Interviewer: The target is a universal stress protein from Burkholderiales, possibly one domain of a longer chain, and the binder is a 94-residue minibinder.
Target sequence: MYEHLLVPVDGSELSNKAIEHSIGLAKMLGASITGFTAEPPLPVLVVEQAAVAYDVATFQEHEKRCEAHAREILEAFAARAKEAGVHFDGQFMITDNVQQGIVDTARKQGCDLIVMATHGRHGLDALIHGSLAKSVLAHSQVPLLILH
Starting binder sequence: MYEILIRVEADDEESVKRKAAGAFYKVMKYLVERLLPEGRDIKLVGPPEANIYVEGGRYVLELIVRMRVEDERIEEILREVERRLRNVRIRILR

Predicted starting complex, target first:
């Protein structure tokens, strides 16, 4: 039986749907939630034969911005979980591979279900979110619940 | 002085650039975590060099970043980077 849900979120309206449904599910199951958000690494700009990379100071500033943005998202989730009496822990990662971040976090946190939302009304973005969900399904050892 | 060589491959140019950014980020994160708590400094030396080309139907990006780190353990730390990150090689410059 499912006891610990991993719920990836990105601060979008679609993500809010996942928040509401996962909290409702967790209440019914008596489960806890790990909320997870991923932030992109700083780009390395490459034009022809030249590149621009960042130094340590720029790296540290990006880490702080990512942490602050992730905290904003996860604290909103945590507040909703608290109102519902659902145990919550927030995790974030800076990664170029969101699917791997989701799978790794579920494993490390002992999650037994991943709950994801996809766009159900706008087909153009469905390929992007469907690709992430498909990739998670292909690499996950835990069940995946897709919300439309 | 040390030269960090990152080589990544992907099916398209945007993907290979993303992979290069991810690889460089992982190198920086590993070095920062090992060196900054001990007060060591990491300085990038000159602009990075990059080369993107197609080989065997796939995009290849080679990124070269040069850095100066004064730490008695630095060669060991950089060898750990090579072991952990398959797409990274380290060269010691005189």
């Amino acid at each position: 039986m499912y006891e610990h849900l991993l719920v990836p979120v990105d601060g979008s309206e679609l993500s809010n749907k996942a928040i509401e449904h996962s909290i409702g599910l967790a209440k019914m199951l008596g489960a806890s939630i790990t909320g997870f958000t991923a932030e992109p690494p700083l780009p390395v700009l490459v034009v022809e034969q030249a590149a621009v990379a960042y130094d340590v100071a720029t790296f540290q500033e990006h880490e702080k911005r990512c942490e602050a943005h992730a905290r904003e998202i996860l604290e909103a989730f945590a507040a909703r979980a608290k109102e519902a009496g659902v145990h919550f822990d927030g995790q974030f990662m800076i990664t170029d591979n969101v699917q791997q971040g989701i799978v790794d976090t579920a494993r490390k946190q002992g999650c037994d279900l991943i709950v994801m939302a996809t766009h159900g009304r706008h087909g153009l973005d469905a390929l992007i979110h469907g690709s992430l969900a498909k990739s998670v399904l292909a690499h996950s050892q835990v069940p995946l619940l897709i919300l439309h | 002085m040390y030269e960090i060589l990152i080589r990544v491959e992907a099916d398209d140019e945007e993907s290979v650039k993303r992979k290069a950014a991810g690889a460089f980020y992982k190198v920086m994160k590993y070095l920062v975590e090992r060196l900054l708590p001990e007060g060591r400094d990491i300085k990038l030396v000159g602009p990075p060099e990059a080369n993107i080309y197609v080989e065997g139907g796939r995009y290849v990006l080679e990124l070269i970043v040069r850095m100066r780190v004064e730490d008695e353990r630095i060669e060991e730390i950089l060898r750990e980077v090579e072991r952990r990150l398959r797409n990274v090689r380290i060269r010691i410059l005189r």
How does the starting design sit?

Designer: Mostly on its first helix. There, Y25 lies against the target's P41, F59, E63 and I94 and hydrogen-bonds to E63. M28 and V32 cover the target's F59, with M28 also reaching Y54 and V56, while F24 rests on V44, A53 and Y54. Small A21 sits on P43. K29 pairs its positive charge with the negative E63, and K17 hydrogen-bonds to the backbone of V46. Beyond the helix, the binder's strands add I42 on V56, P48 on A51 and A53, A50 and I52 on V46, and L63 on V44. Structures and binding effects alike are calculated here; nobody has measured them.

Interviewer: The first design carries Y25Q/M28F. What is the verdict?

Designer: Detrimental, by a large predicted margin, so the starting design remains the working design. Both substitutions fall in the middle of helix 1. Y25 gives up its ring, which covers the target's P41, F59 and I94, and M28 changes one hydrophobic side chain for another against Y54, V56 and F59. The model no longer finds a dependable placement. My inference is that Q25, polar and without a ring, suits that greasy surface poorly, though the pair can't be separated.

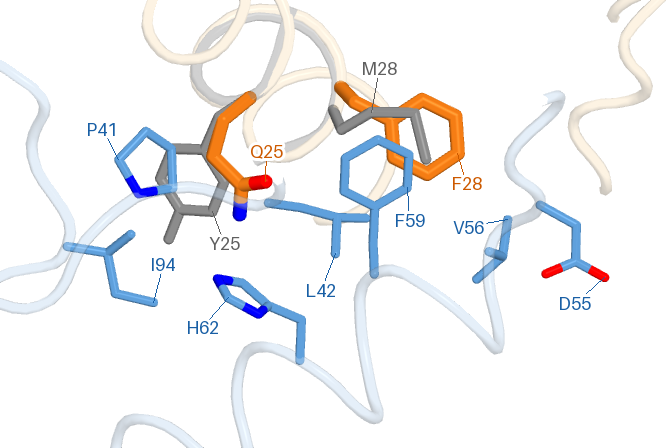
Y25Q and M28F beside the target's P41, V56, F59 and I94, with the old side chains in gray, the new in orange and the target in blue. The close-ups each come from a single predicted structure, whose polar contacts are dashed; the discussion ignores those that don't recur across predictions.

Interviewer: Next, A21M/L36Y on the working design. Does it leave binding intact?

Designer: No, the prediction is that it impairs binding badly, and neither substitution is kept. A21 is a small helix residue resting on the target's P43. L36, near the helix's end, only grazes V56 and Q60. With M21 and Y36 in place, the binder has no clear predicted position. Both new side chains are larger, so crowding is a reasonable inference, but which one matters stays open.

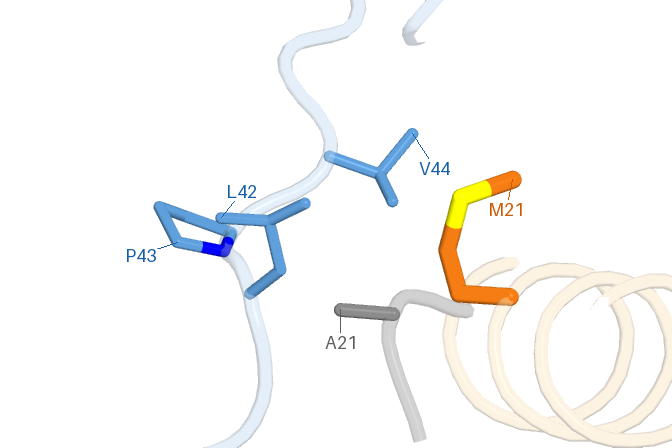
A21M beside the target's L42, P43 and V44.

Interviewer: Then comes Y25H/K29P/P48E. Is this variant a stronger binder than the working design?

Designer: No, much weaker by prediction, and the working design stands. Y25 and K29 are on helix 1, where both engage the target's E63; P48 is on strand 3, against A51 and A53. None of the three replacements has a trustworthy modelled contact. A proline inside a helix tends to disrupt it, and P29 also lacks lysine's charge, so K29P is a plausible culprit. That is an inference, since three substitutions arrive together.

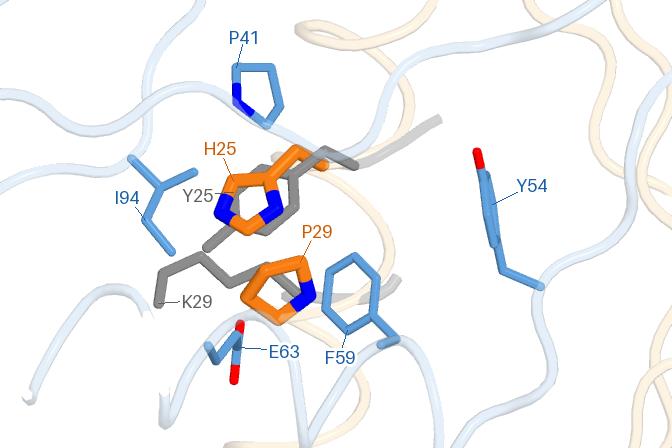
Y25H and K29P beside the target's P41, Y54, F59, E63 and I94.

Interviewer: How would K17Y/R18G/G22F change the binder's engagement with the target?

Designer: It weakens engagement severely, according to the prediction, so nothing carries forward. These residues sit early in helix 1. K17 hydrogen-bonds to the backbone of the target's V46, R18 comes loosely near D96, and G22 lightly meets P41 and D96. After the change, the complex has no settled arrangement. R18G removes a positive charge near the acidic D96, which may contribute, but the trio doesn't show which substitution is responsible.

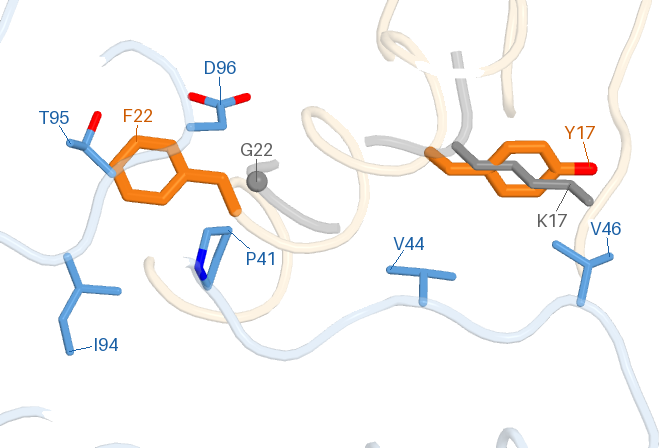
K17Y and G22F beside the target's P41, V44, V46, T95 and D96.

Interviewer: What is the verdict on A50M/L63I?

Designer: Detrimental, a plain predicted loss rather than a collapse, and the working design is unchanged. Both residues are on strands. A50 rests on the target's V46, whereas M50 shifts to V44 and E48. L63 covers V44, but I63 keeps no steady contact. Nearby, P48 loses A53 and I52 loses V46. I infer that the longer M50 disturbs a close-fitting edge, though L63I could share the blame.

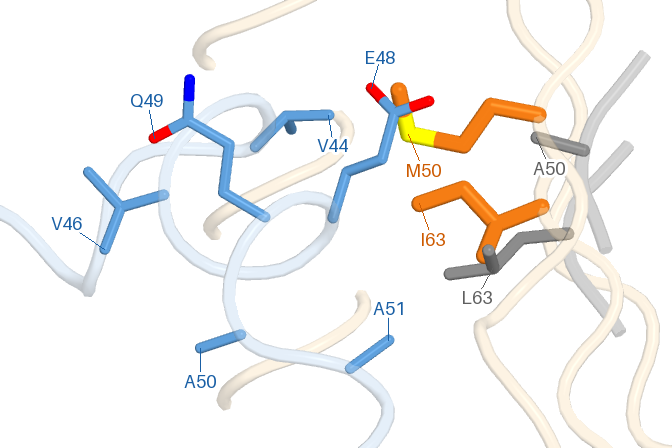
A50M and L63I beside the target's V44, V46, E48 and A51.

Interviewer: Now K19R/Y59A. Does it leave binding intact?

Designer: Yes, and the prediction is that it improves it, by a plain step. Both substitutions are carried forward. K19, on helix 1, passes lightly by the target's D96, and R19 does the same with its positive charge preserved. Y59, on strand 4, has no steady contact, nor does A59. Elsewhere, V32 now reaches V56 as well. The contacts barely account for the gain, and the two substitutions aren't tested apart.

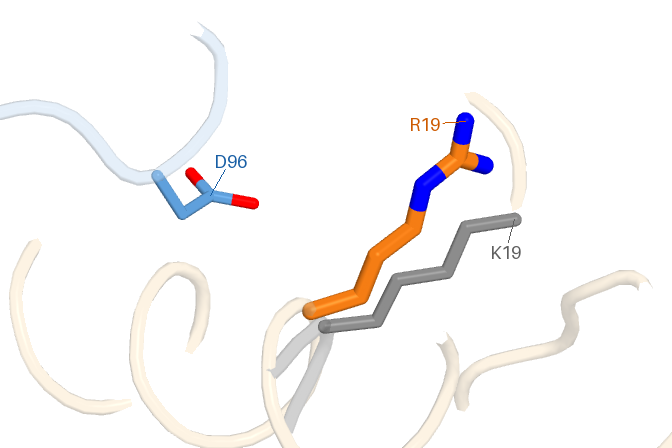
K19R beside the target's D96.

Interviewer: On that updated working design, take G22H/P47W/P48Y. Is it a stronger binder?

Designer: No, far weaker in the prediction, so K19R/Y59A stays the base. G22 is on helix 1, lightly touching the target's P41 and D96. P47 grazes A51 from a loop, and P48 begins a strand that pairs with A51 through the backbone and also rests on A53. The new side chains give no reliable docked arrangement. Two bulky aromatics side by side could crowd that strand edge, but this is inference, and G22H changes at the same time.

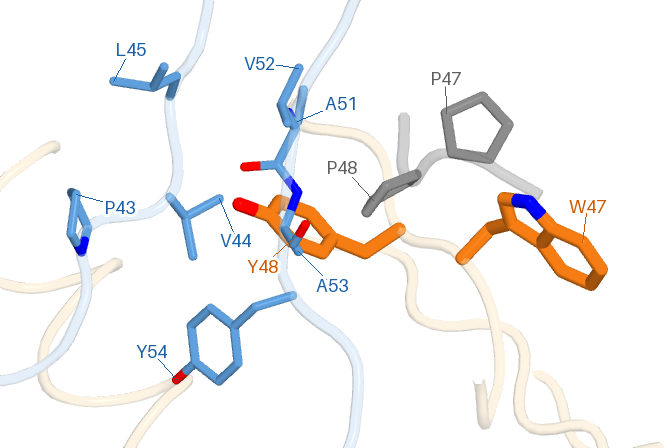
P47W and P48Y beside the target's P43, A51, A53 and Y54, with the variant laid onto the earlier design's pose.

Interviewer: How would Y25H/I52T change the engagement?

Designer: It leaves engagement about unchanged, by prediction, and the working design keeps Y25 and I52. On helix 1, H25 still covers the target's P41, F59, E63 and I94. It gives up Y25's contact with H62, its hydrogen bond to E63 and its backbone hydrogen bond to Y54. On strand 3, T52 loses I52's hold on V46. F24 lets go of V44 and A53, and K29 of F59, while A21 gains P41 and L44 gains Y54. These gains and losses may offset each other. H25 remains an aromatic ring, which plausibly helps it keep most of the site.

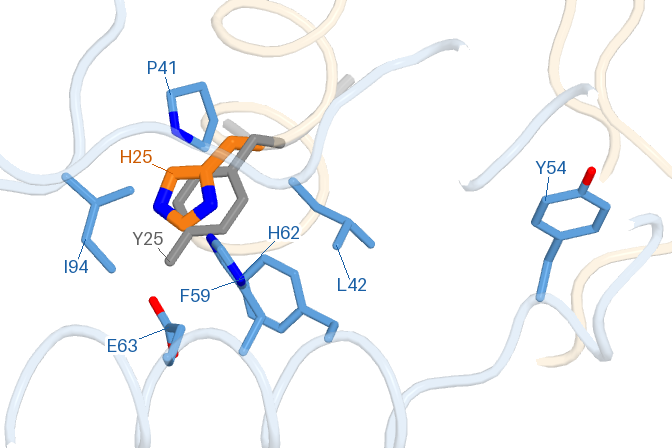
Y25H beside the target's P41, Y54, F59, E63 and I94.

Interviewer: What is the verdict on R18Q/A21L/L61I?

Designer: Detrimental, with a large predicted loss, and none of it is kept. R18 and A21 are on helix 1, the first loosely near the target's D96, the second against P43 and V44. L61, on strand 4, only brushes V46. The variant has no position the model supports. L21 is bulkier than alanine and Q18 has no charge to offer D96; either could hurt, as an inference, but the combination hides their shares.

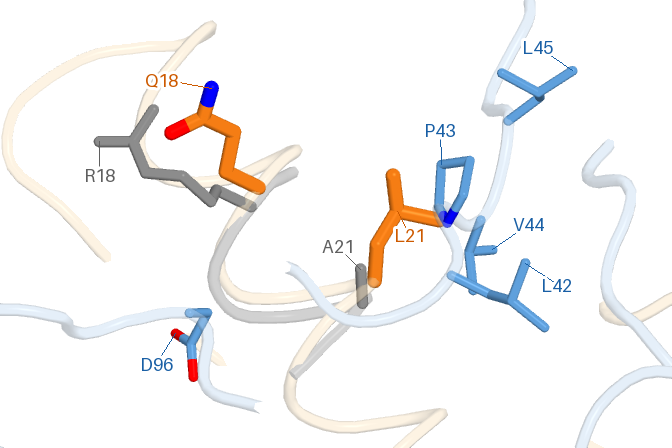
R18Q and A21L beside the target's P43, V44 and D96, with the variant laid onto the earlier design's pose.

Interviewer: R18G/G22F returns, this time without K17Y. Does it leave binding intact?

Designer: No, it impairs binding heavily in the prediction, and the working design holds. R18 and G22 are one helical turn apart, both loosely near the target's D96, with G22 also near P41. Again the model can't place the binder clearly. So K17Y isn't needed for the failure. Losing R18's positive charge beside D96 remains a possible reason, but G22F is present both times, so the two can't be told apart.

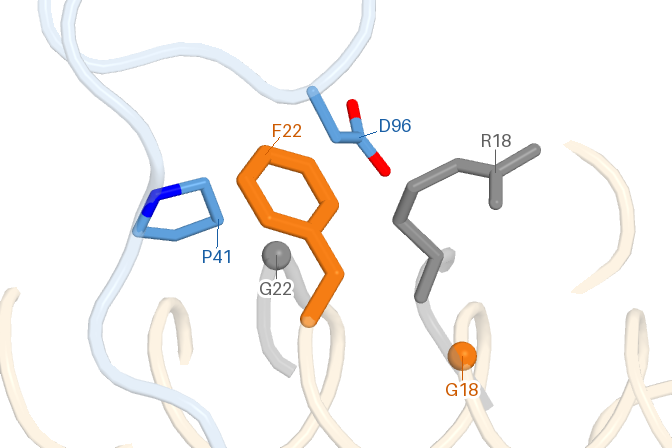
R18G and G22F beside the target's P41 and D96.

Interviewer: Next is A20I/G22F/Y25H, with R18 left in place. Is it a stronger binder than the working design?

Designer: Yes, far stronger by prediction, and all three substitutions join the working design. They share helix 1. I20 goes from no steady contact to a light touch on the target's V44. F22 now packs against T95 and D96, where G22 only grazed P41 and D96. H25 keeps P41, F59, E63 and I94 and the hydrogen bond to E63, though it loses H62 and the backbone hydrogen bond to Y54. R19 forms a salt bridge with D96, while P48 loses A53. I infer that F22's ring adds surface contact glycine cannot provide, but the gain belongs to the set.

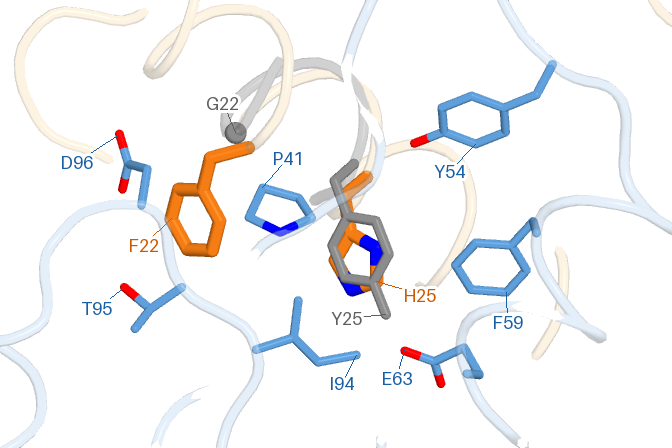
G22F and Y25H beside the target's P41, F59, E63, I94, T95 and D96.

Interviewer: How would F22L/L36Q change engagement from there?

Designer: It weakens engagement greatly, as predicted, so F22 and L36 stay. On helix 1, F22 packs on the target's T95 and D96; L22 keeps D96, trades T95 for P41 and loses the aromatic ring. L36 only brushes V56 and Q60, and Q36 gains a hydrogen bond to Q60. E33 also moves away from the like-charged E63. Those contacts don't explain so large a drop.

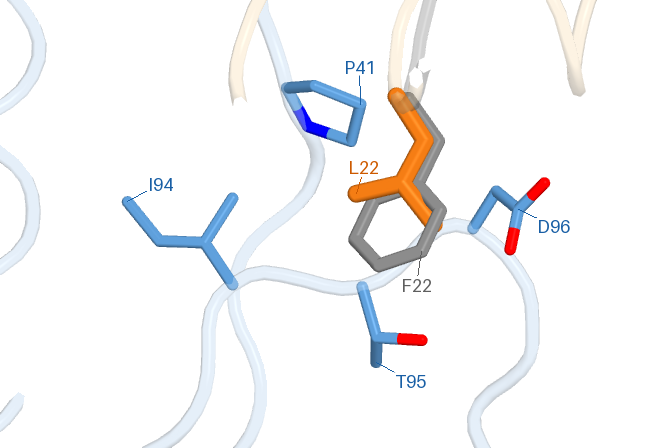
F22L beside the target's P41, I94, T95 and D96.

Interviewer: What is the verdict on A21V/L36Y/A50N?

Designer: Detrimental, and strongly so in the prediction; the working design is untouched. A21 sits on the target's P43 from helix 1, and L36 lies near V56 and Q60. A50, on strand 3, packs on V46 and pairs with Q49 backbone to backbone. All of this becomes uncertain in the variant. N50 puts a polar side chain where alanine meets hydrophobic V46, a likely mismatch, but that is inference and three positions change.

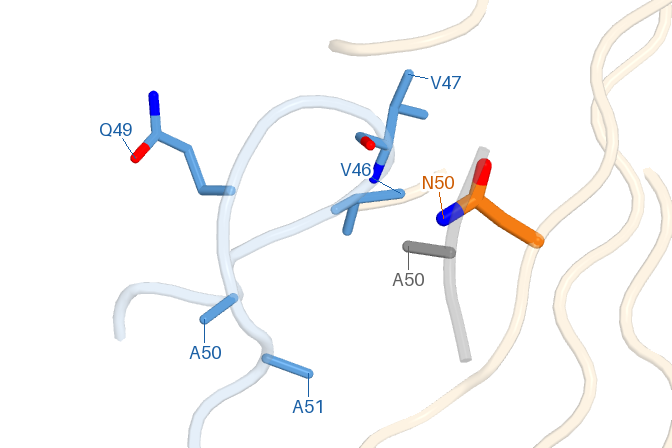
A50N beside the target's V46, Q49 and A51.

Interviewer: Does M28D/K29Q leave binding intact?

Designer: No, the predicted harm is large, and both original residues remain. They are neighbors on helix 1. M28 covers the target's V56 and F59, while K29 packs on F59 and forms a salt bridge with E63. The variant yields no convincing docked position. D28 brings a negative charge to a hydrophobic patch, and Q29 removes the positive partner of E63. Both changes plausibly hurt, though their shares are unknown.

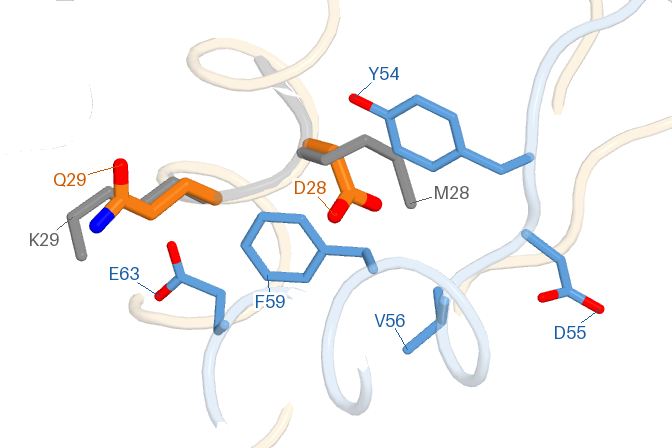
M28D and K29Q beside the target's V56, F59 and E63, with the variant laid onto the earlier design's pose.

Interviewer: Is the R19W/F22I variant a stronger binder?

Designer: No, it is predicted to be much weaker, and R19 and F22 are retained. Both face the target's D96 from helix 1. R19 has a salt bridge there; W19 only skims N97. F22 packs on T95 and D96, whereas I22 makes faint contacts around P41, T95, D96 and N97. A21 also loses P43. Tryptophan has no positive charge to pair with D96, which fits the loss, but F22I may matter equally.

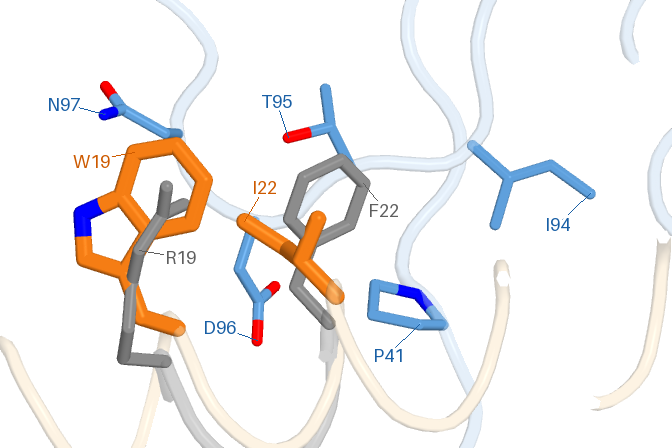
R19W and F22I beside the target's P41, T95, D96 and N97.

Interviewer: How would R18F/I20A/L61G change engagement?

Designer: It weakens engagement by a wide predicted margin, so the working design persists. R18 and I20 are on helix 1, lightly touching the target's D96 and V44 respectively; L61 brushes V46 from strand 4. Afterward, no binding position stands out. F18 lacks the positive charge that could favor D96, an inference that can't be separated from the shrinkage at 20 and 61.

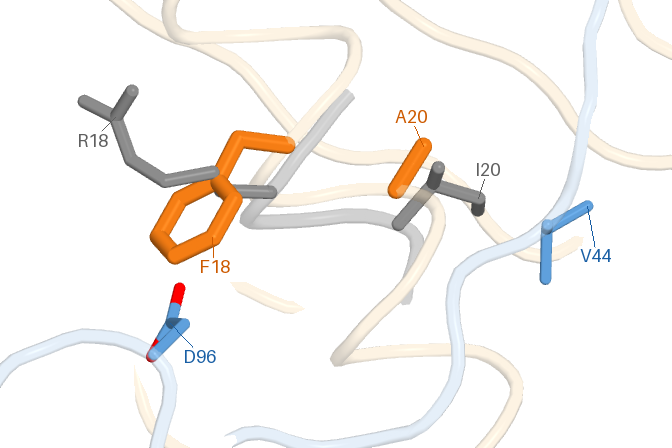
R18F and I20A beside the target's V44 and D96, with the variant laid onto the earlier design's pose.

Interviewer: What is the verdict on A21G/F22I/P47V?

Designer: Detrimental, with a large predicted loss, and none is adopted. On helix 1, G21 exchanges alanine's packing on the target's P43 for a faint touch on V44, and I22 keeps D96 but loses T95. In the loop, V47 lightly meets A50 and A51, where P47 meets only A51. M28 gains Y54, yet the salt bridges from R19 to D96 and K29 to E63 disappear, as does H25's packing on E63. Losing two charge pairs fits the decline, though no single substitution can be blamed.

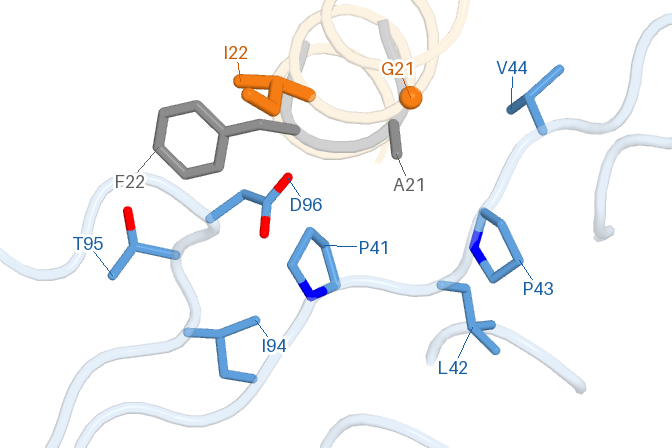
A21G and F22I beside the target's P41, P43, V44, T95 and D96.

Interviewer: And P48A/I52T: does it leave binding intact?

Designer: Yes, and it improves it, a plain predicted gain, so both are carried forward. On strand 3, A48 keeps P48's packing on the target's A51 and the backbone pairing with it. T52 only grazes V46, where I52 packs. M28, on helix 1, adds D55. These small shifts don't clearly explain the gain, and the two substitutions aren't separated.

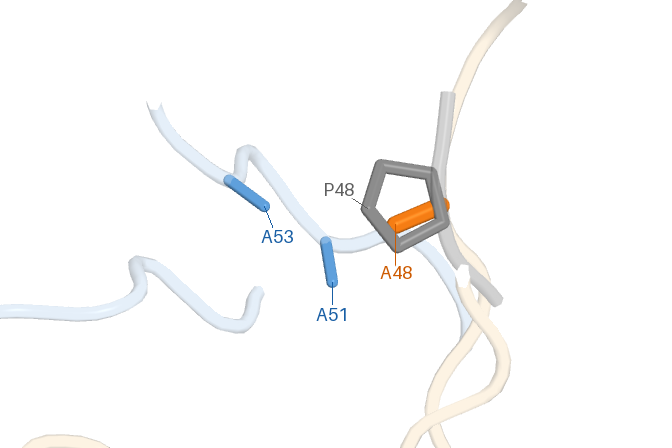
P48A beside the target's A51 and A53.

Interviewer: Which design finishes as the overall best?

Designer: This last one, predicted to bind far better than the start. It carries K19R, A20I, G22F, Y25H, P48A, I52T and Y59A.
Final binder sequence: MYEILIRVEADDEESVKRRIAFAFHKVMKYLVERLLPEGRDIKLVGPAEANTYVEGGRAVLELIVRMRVEDERIEEILREVERRLRNVRIRILR

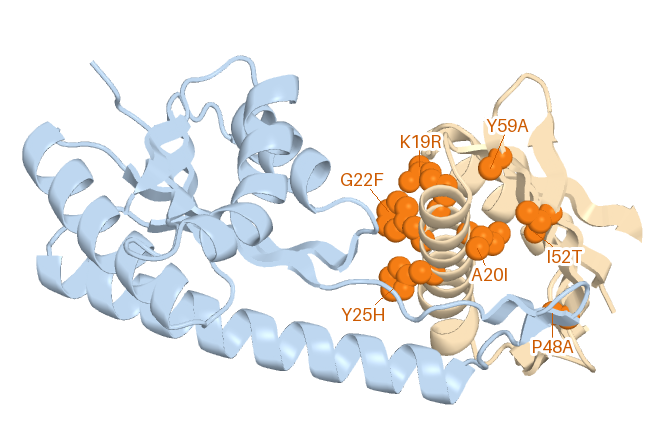
The whole final complex, with the target in pale blue, the binder in pale orange and the side chains that differ from the start as orange spheres.

Interviewer: What does this target want from a binder?

Designer: The predictions favor a helix that matches a greasy surface edged with acid. Position 25 wants an aromatic ring that can also hydrogen-bond to the target's E63: Y and H both work, while Q fails in company. Position 28 seems to want a flexible hydrophobic side chain over V56 and F59; both F and D fail there, each alongside another change. K29 is best kept for E63, and R19 for D96. R18 is also worth keeping, since G, Q and F all appear only in failed combinations.

At 22, F over T95 and D96 is favored in the right setting, but it fails twice beside R18G, and L and I do poorly in its place. At 21, alanine is the safe choice: M, L, V and G all sit in losing designs. L36 likewise looks better left alone than changed to Y or Q.

On the strands, A50 favors staying small and nonpolar against V46. Position 48 accepts P or A beside A51, while E and Y appear only in failures, and 52 tolerates T. The things to avoid are proline within the helix, negative charge facing the hydrophobic patch, and bulk where alanine fits closely. Because most substitutions are tested together, these are leanings, not rules.